The target is PerR, a peroxide-responsive repressor from Actinomycetes; the sequence used here may represent just one domain. The binding site is a mostly helical, arginine-rich surface bordered by loops, and the binder is a 66-residue minibinder. Every structure and outcome described here is computed, with no binding measurements behind it.

Target sequence: MSGQGHEHQHVAAAGPGPETDPVDPVEAALDRLRAGGHRVTEARRAVLEVLATGEGHPSADELSARVQDRHPGIHRATIYRTVDRLTILGVVTHVHIGGGATAYHLAPGEPSREHLHAICSSCGRIIDLPGDLLDPVTTWLATAADFTLAPAHVALSGVCGTCRA

Starting binder sequence: SYDPLLRDPEARRIIHDRMAREFARKYGIDDEAEAKANADNIMDDYQQGKEDPEDFADFMRAVLAQ

A model of the two together, with the target as the first chain:
């Protein structure tokens, strides 16, 4: 554990799991789902597992393929609808990338910890930014315009240095 | 539960056709045979308990409103 001063729970009775994937991010998402009064079903767990353990920001199609790799008994149609529902429930969020494409990721556990994304419109590179970089914009919108910004839906579009050449 | 409706062969056929249209509309499927196969898959996953009943009910509200 890197020395951020966080508390470390005693080693679970199960010890190191046979899998290398982290379980805690999955359990955090499931706990938020349960706290909202929503059930944990096979399809919901399967989607959250992929989003919690995978890298990057998969599209709906990429997410569906990854879910089916681990859970071949769940059809794509169910996965698409499950992702849509988890997004409505606020457990999953998405970023709009150029060309109408959408990429998905787990929503942060706290709204103040939401990420920003900068997206190269030429090559599709996604850069994650600290969400608090929007704080001045959020505050201005709230006070001057009576507008609540949804930072999880904000994406910054530009061109990376490589693509400008 | 939608089980009583899905056990009636005539209701099931009507629902299946409507599910195919709604899925095709929502996800941009142009091929009718593909849309119908996806409707079969949705019904199969629901009946096997793989999907949350409220996720299915939300979809069915759109289906039954046709």
């Amino acid at each position: 554990m890197s020395g951020q001063g966080h508390e470390h729970q005693h080693v679970a009775a199960a010890g190191p799991g046979p899998e290398t994937d982290p379980v805690d991010p999955v359990e955090a998402a499931l706990d938020r789902l349960r706290a909202g009064g929503h059930r944990v079903t096979e399809a919901r767990r399967a989607v959250l597992e992929v989003l919690a353990t995978g890298e990057g920001h998969p599209s709906a199609d990429e997410l569906s393929a990854r879910v089916q790799d681990r859970h071949p008994g769940i059809h794509r149609a169910t996965i698409y609808r499950t992702v849509d529902r988890l997004t409505i429930l606020g457990v999953v969020t998405h970023v709009h990338i150029g060309g109408g494409a959408t990429a998905y990721h787990l929503a942060p556990g706290e709204p103040s910890r939401e990420h920003l994304h900068a997206i190269c419109s030429s090559c599709g590179r996604i850069i994650d930014l600290p969400g608090d970089l929007l704080d001045p914009v959020t505050t201005w919108l709230a006070t001057a315009a009576d507008f609540t910004l949804a930072p999880a839906h904000v994406a910054l579009s530009g061109v990376c240095g490589t693509c400008r050449a | 539960s939608y089980d009583p409706l899905l056990r009636d062969p005539e209701a099931r056929r009507i629902i299946h056709d409507r599910m195919a249209r709604e899925f095709a509309r929502k996800y941009g499927i142009d091929d009718e045979a593909e849309a119908k196969a996806n409707a079969d898959n949705i019904m199969d996953d629901y009946q096997q308990g793989k999907e949350d009943p409220e996720d299915f009910a939300d979809f069915m509200r759109a289906v039954l409103a046709q």

On the target, helices contribute Arg44, Arg76, Ala77, Thr78, Tyr80, Arg81, Asp84 and Arg85 to the site, while loops add Arg39, Thr41, Gly73 and His75. Each candidate is built from and compared with the working design, meaning the best so far.

Q: What happens with E51R, in the binder's loop between helices 3 and 4?

A: It is computed to be unfavorable. Binder Glu51 rests against target Thr78 and forms a salt bridge with Arg81, whereas the arginine variant cannot be placed reliably. Losing that charge pair is a likely cause.

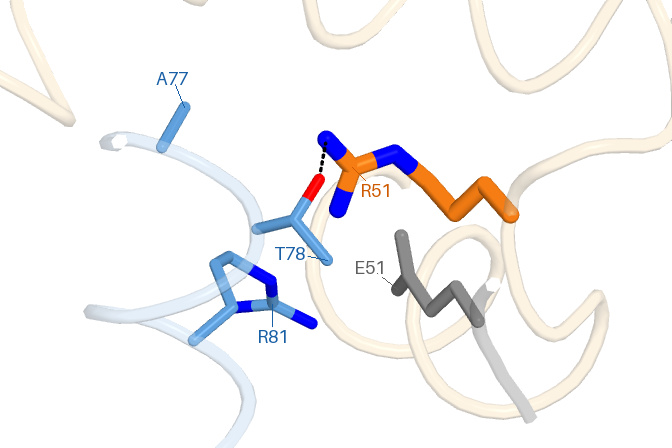
E51R near target Ala77, Thr78 and Arg81, with the old side chain gray, the new one orange and target residues blue. Each close-up shows one of several predicted models, with close polar atoms joined by dashes; only those that persist from model to model count as bonds in the text.

Q: How does an aromatic ring fare at the same position, as E51W?

A: This too is computed to be unfavorable, with no dependable binding arrangement. Neither replacement can pair with target Arg81 as glutamate does, suggesting that the missing negative charge matters. The starting sequence remains the working design.

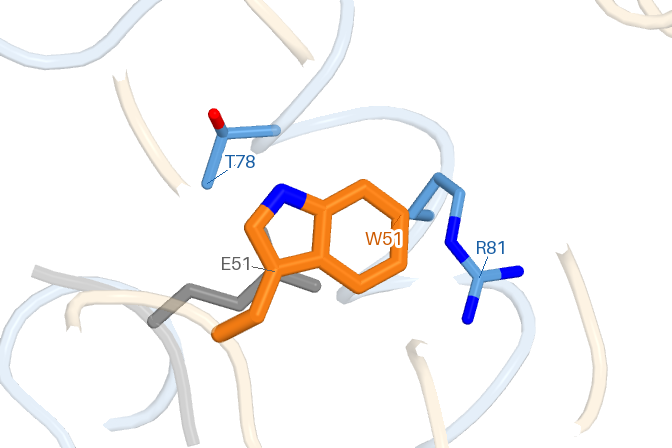
E51W beside target Thr78 and Arg81.

Q: What about D44P/E54D, in binder helices 3 and 4?

A: The pair is computed to be favorable and enters the working design. Binder Asp44 only grazes target His75, and Pro44 has no lasting contact. Shortening the acid at position 54 moves its salt bridge from target Arg85 to Arg39, while binder Asp58 takes up Arg85.

Elsewhere, binder Tyr27 trades its hydrogen bond to target Asp84 for packing, Asn38 leaves target Ala77, and Asn41 loses its hydrogen bond to target His75. Engaging another arginine may outweigh these losses, but neither mutation can be credited alone.

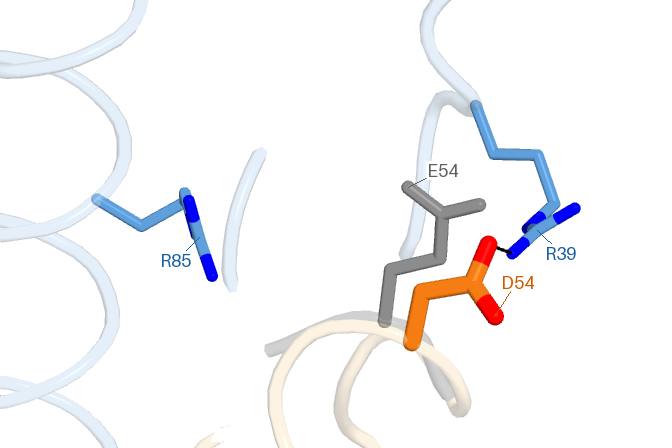
E54D with target Arg39 and Arg85.

Q: How does D55Y, in binder helix 4, compare?

A: The candidate is computed to be unfavorable. Binder Asp55 bridges target Arg44 and Arg85, lies against the latter, and hydrogen-bonds to Arg81 through its own backbone. With tyrosine the binder's placement is uncertain, plausibly because a bulky neutral ring cannot replace a compact acid between two positive charges.

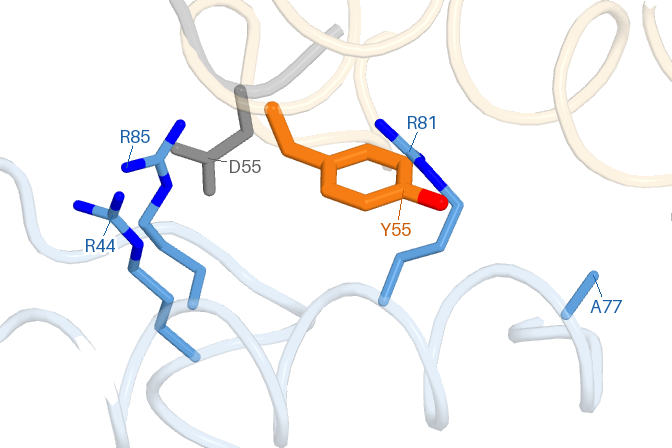
D55Y overlaid on the earlier design's pose, with target Arg44, Ala77, Arg81 and Arg85.

Q: What follows from D45N, which turns an acid into an amide in binder helix 3?

A: The change is computed to be strongly unfavorable. Binder Asp45 nestles against target His75 and Thr78, hydrogen-bonding to both and to the His75 backbone. The asparagine variant yields no reliable complex. Since size hardly changes, charge or the ability to accept hydrogen bonds probably matters here.

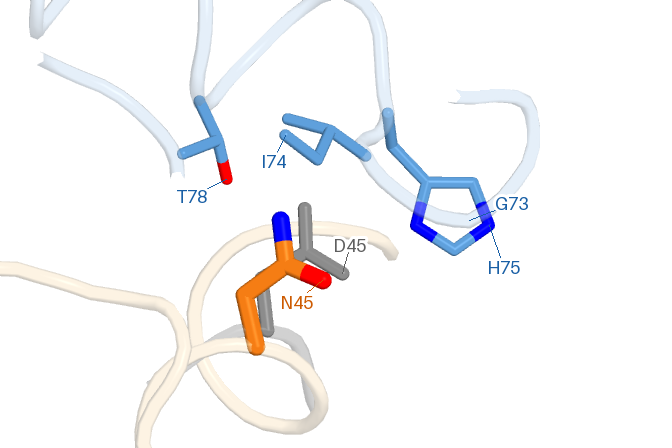
D45N overlaid on the earlier design's pose, with target Gly73, Ile74, His75 and Thr78.

Q: And K50H/D55W, in binder helix 4 and the loop before it?

A: Together they are computed to be strongly unfavorable, leaving the binding mode unresolved. In the working design, Lys50 hydrogen-bonds to the target backbone at Ala43 and Gly73 and lies along Gly73 and Ile74. Removing the salt bridges of binder Asp55 probably contributes, as with D55Y, but the two effects cannot be separated.

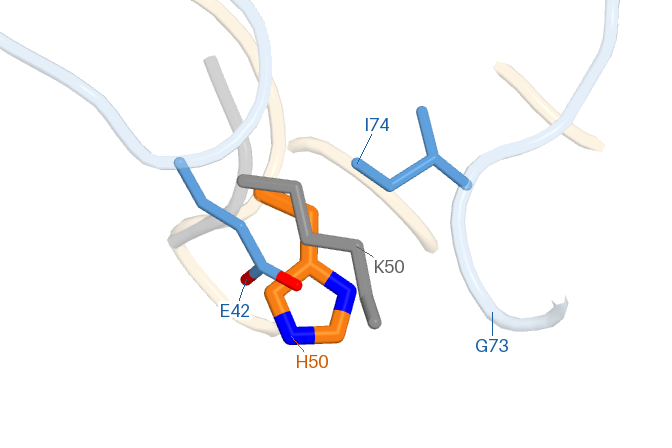
K50H overlaid on the earlier design's pose, with target Glu42, Gly73 and Ile74.

Q: What does F59L, a smaller hydrophobic residue in binder helix 4, do?

A: It is computed to be strongly favorable and is carried forward with D44P/E54D. Both side chains sit against target Arg81, so the contact changes lie elsewhere. Binder Tyr27 regains its hydrogen bond to target Asp84, and Ile29 now meets target Arg76 and Ala77.

In exchange, binder Phe23 leaves target Tyr80, Ile42 leaves target Ala77, and Asp45 loses its bond to the target's His75 backbone. Leucine may let the binder settle into a better overall fit.

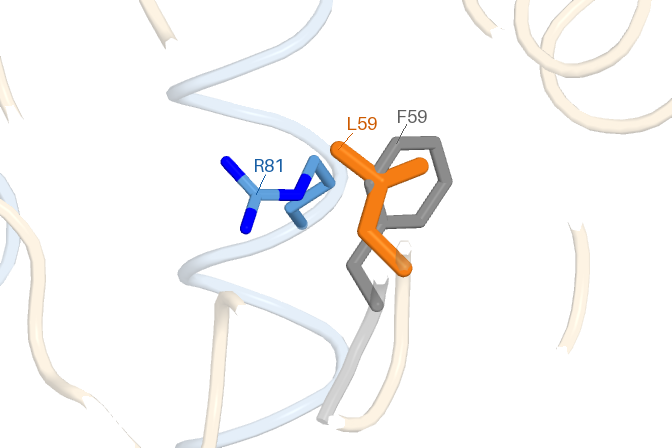
F59L beside target Arg81.

Q: How does the more polar I42T fare in binder helix 3?

A: This mutation is computed to be strongly unfavorable. Binder Ile42 only brushes target Thr78 and Arg81, and Thr42 brushes Arg81 alone. Binder Asp45 gains a hydrogen bond to target Thr78 and Asp52 a salt bridge to target Arg39. However, binder Asn38 leaves target His75, and the binder backbone at Gly49 and Asp55 loses bonds to target Arg39 and Arg81, respectively. Isoleucine may support the packing that positions these residues.

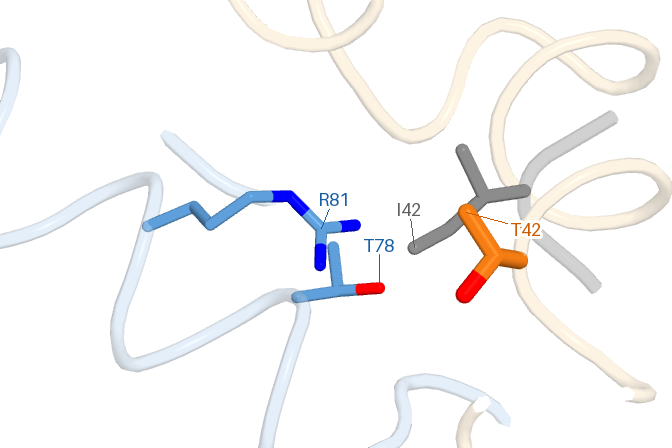
I42T with target Thr78 and Arg81.

Q: What if Y27F removes a hydroxyl from binder helix 2?

A: The result is computed to be strongly unfavorable. The ring still contacts target Tyr80 and Arg81, and touches Asp84, but can no longer hydrogen-bond to it. Binder Ile29 loses its packing against target Arg76 and Ala77, as does Glu34 against Arg76. New contacts from binder Phe23, Ile42 and Asp45 do not compensate, suggesting that the hydroxyl helps align this side of the interface.

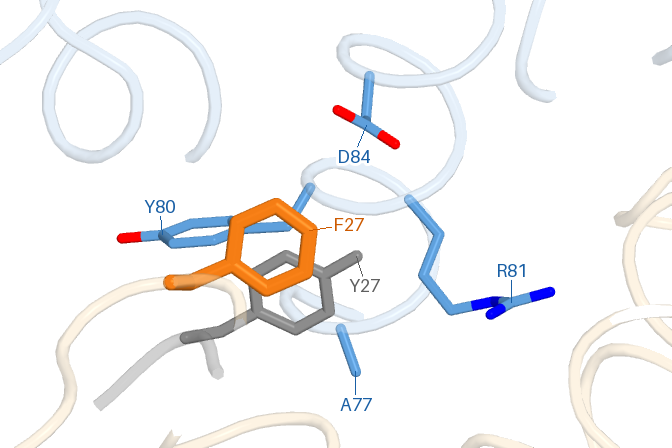
Y27F among target Ala77, Tyr80, Arg81 and Asp84.

Q: How does N41D/D55E, in binder helices 3 and 4, turn out?

A: The combination is computed to be strongly unfavorable, and no trustworthy pose emerges. Beforehand, binder Asn41 leans on target His75 and Asp55 pairs with target Arg44 and Arg85. Glutamate keeps the charge but may reach too far; the new acid at position 41 could equally be responsible.

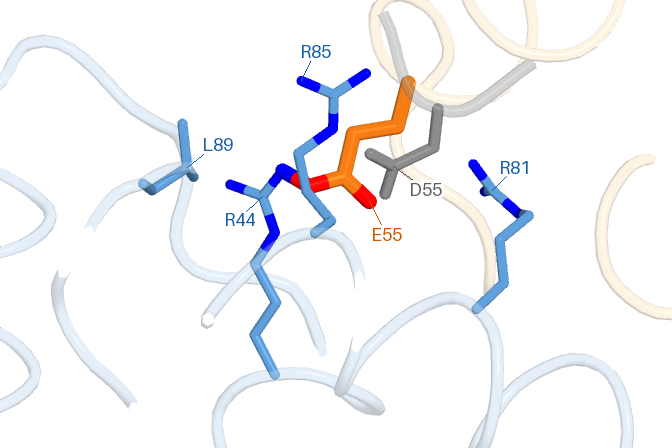
D55E with target Arg44, Arg81, Arg85 and Leu89.

Q: What comes of putting a ring into binder helix 3 with I42H?

A: It is computed to be strongly unfavorable. Isoleucine's glancing contacts with target Thr78 and Arg81 give way to an uncertain placement. Threonine and histidine differ in shape but are both more polar, which suggests a need for hydrophobic packing here.

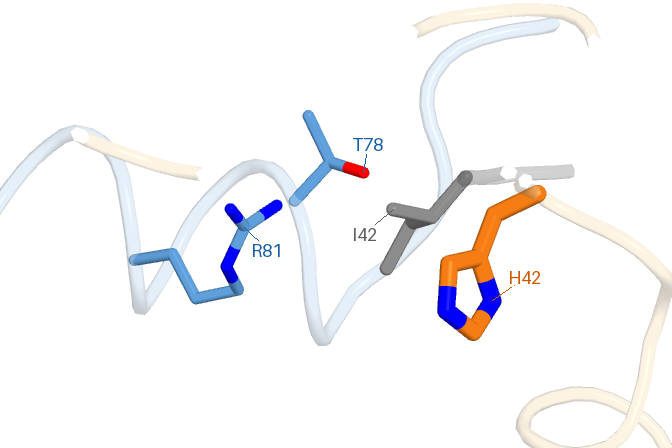
I42H overlaid on the earlier design's pose, with target Thr78 and Arg81.

Q: What about G28W/N38M, in the loop after binder helix 2 and in helix 3?

A: This candidate is computed to be strongly unfavorable. Binder Gly28 skims target Arg76, while Trp28 finds no stable partner. Binder Asn38 touches target His75 and Ala77 and hydrogen-bonds to the backbone of Arg76 and Ala77; Met38 merely rests on the latter two. Binder Ile29 and Gly49 also lose contacts, although Phe23 and Asp52 gain some. Either the lost amide bonds or reduced loop flexibility could explain the result.

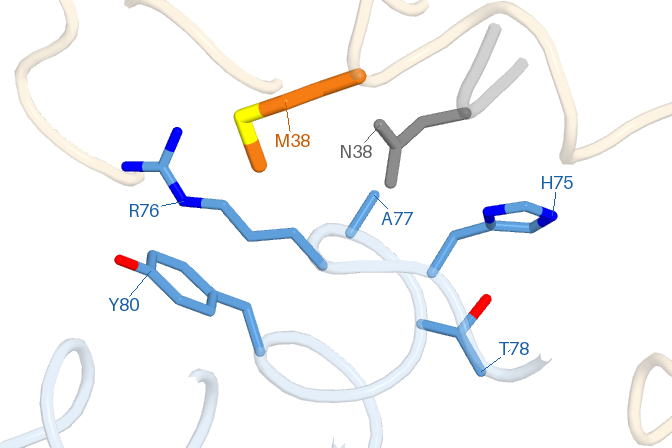
N38M with target His75, Arg76, Ala77, Thr78 and Tyr80.

Q: How does N38Y/P53M, in binder helices 3 and 4, compare?

A: The pair is computed to be strongly unfavorable and cannot be positioned with confidence. Tyrosine removes the amide that binder Asn38 offers the target backbone. Binder Pro53 scarcely reaches target Arg39 but may help shape the start of its helix, so either mutation could be at fault.

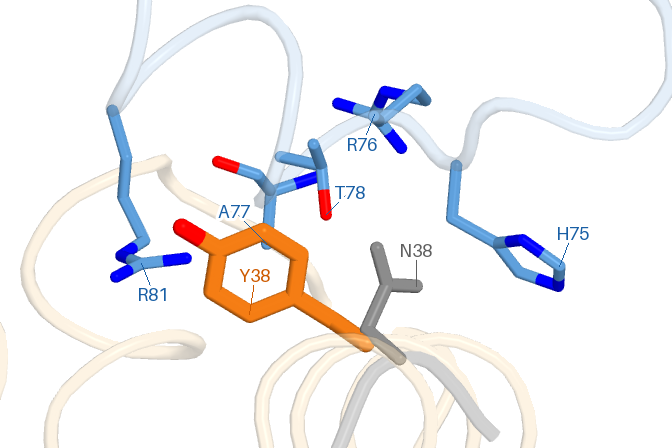
N38Y overlaid on the earlier design's pose, with target His75, Arg76, Ala77, Thr78 and Arg81.

Q: What happens when K50Q removes a charge from the loop before binder helix 4?

A: The effect is computed to be strongly unfavorable. By now binder Lys50 only grazes target Thr41, and Gln50 has no persistent contact. Binder Phe23 gains packing against target Arg81, while Glu34 loses it against target Arg76. These small shifts do not explain so large an effect.

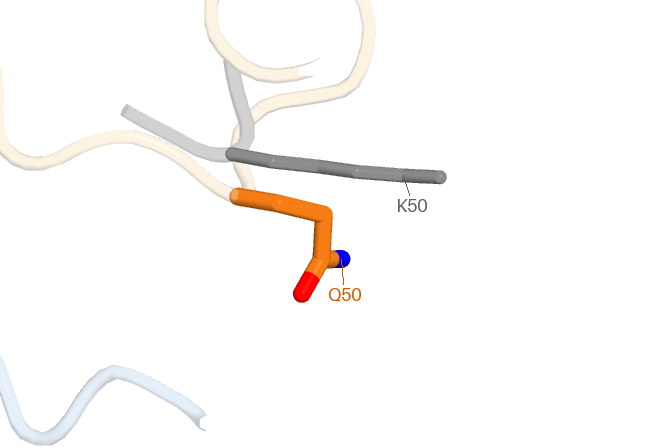
K50Q, with no target residue near enough to draw.

Q: And trimming a side chain in binder helix 4 with D58A?

A: That is computed to be strongly unfavorable. Binder Asp58 forms a salt bridge with target Arg85, whereas alanine makes no steady contact. Binder Asp54 also loses its backbone bond to Arg85, and Ile29 and Glu34 lose packing against target Arg76, though Phe23 gains target Arg81. The acid appears to steady the wider interface.

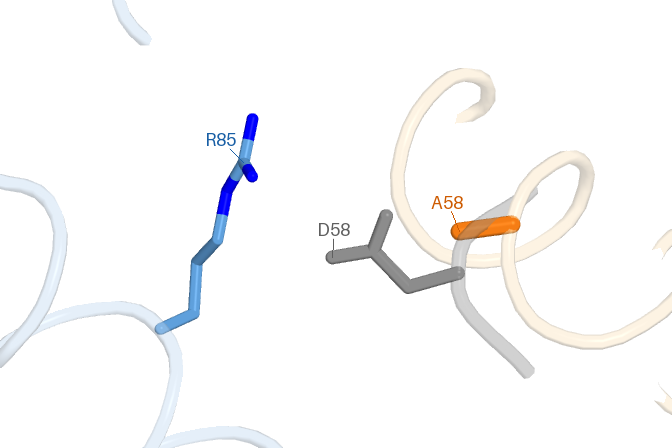
D58A beside target Arg85.

Q: What does H16R do in binder helix 2?

A: It is computed to be favorable and joins the working design. Neither histidine nor arginine keeps contact with the target, so the interface offers no explanation. Arginine's greater tendency to form helices is one possibility.

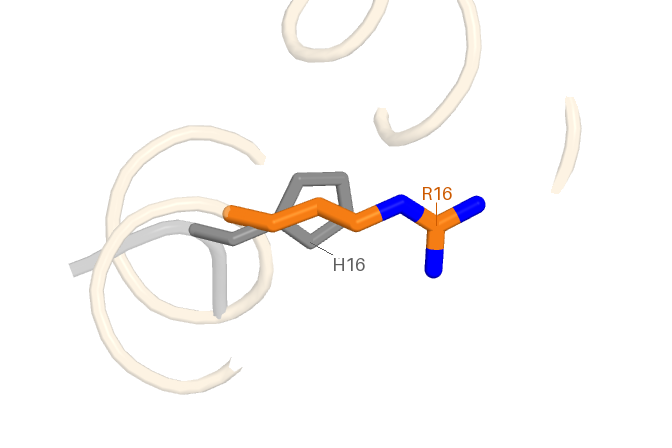
H16R, with no target residue close enough to show.

Q: How does E51K/L59Q fare, in the loop after binder helix 3 and in helix 4?

A: These mutations are computed to be strongly unfavorable, with no reliable pose. Binder Glu51 pairs with target Arg81 and bonds through its backbone to target Arg39, while Leu59 lies against Arg81. Charge reversal probably hurts, as with E51R, but the polar replacement for leucine may also contribute.

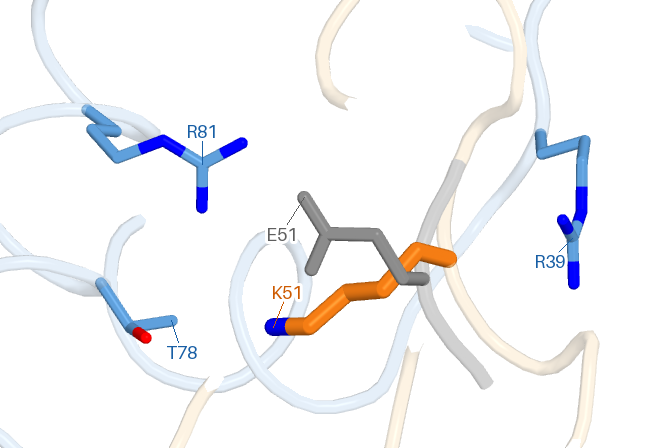
E51K overlaid on the earlier design's pose, with target Arg39, Thr78 and Arg81.

The best design overall carries H16R/D44P/E54D/F59L. It is computed to be strongly favorable relative to the start, and its interface is predicted with confidence.

Final binder sequence: SYDPLLRDPEARRIIRDRMAREFARKYGIDDEAEAKANADNIMPDYQQGKEDPDDFADLMRAVLAQ

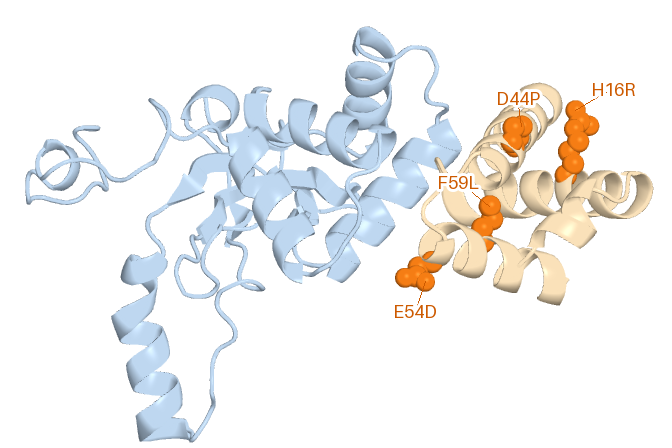
The final complex, with the target pale blue, the binder pale orange and side chains that differ from the start as orange spheres.

The predictions favor a binder that meets this target's arginines with well-placed acids: Glu34 for target Arg76, Glu51 for Arg81, Asp52 and Asp55 for Arg44, and Asp55 and Asp58 for Arg85. They also favor specific polar partners, with binder Tyr27 and Lys26 engaging target Asp84 and binder Asn38 bonding to the target backbone at Arg76 and Ala77. Hydrophobic contact comes from binder Phe23 and Ile29 around target Ala77, and from position 59 against target Arg81, where leucine is preferred to phenylalanine.

On the binder, the predictions argue against replacing the acids at 45, 51, 55 or 58 with neutral or positive residues, removing the Tyr27 hydroxyl, or making Ile42 polar. They also favor keeping Lys50, which, like Ile42 and Asp45, is sensitive to mutation despite lying outside the main contacts of the final modelled interface.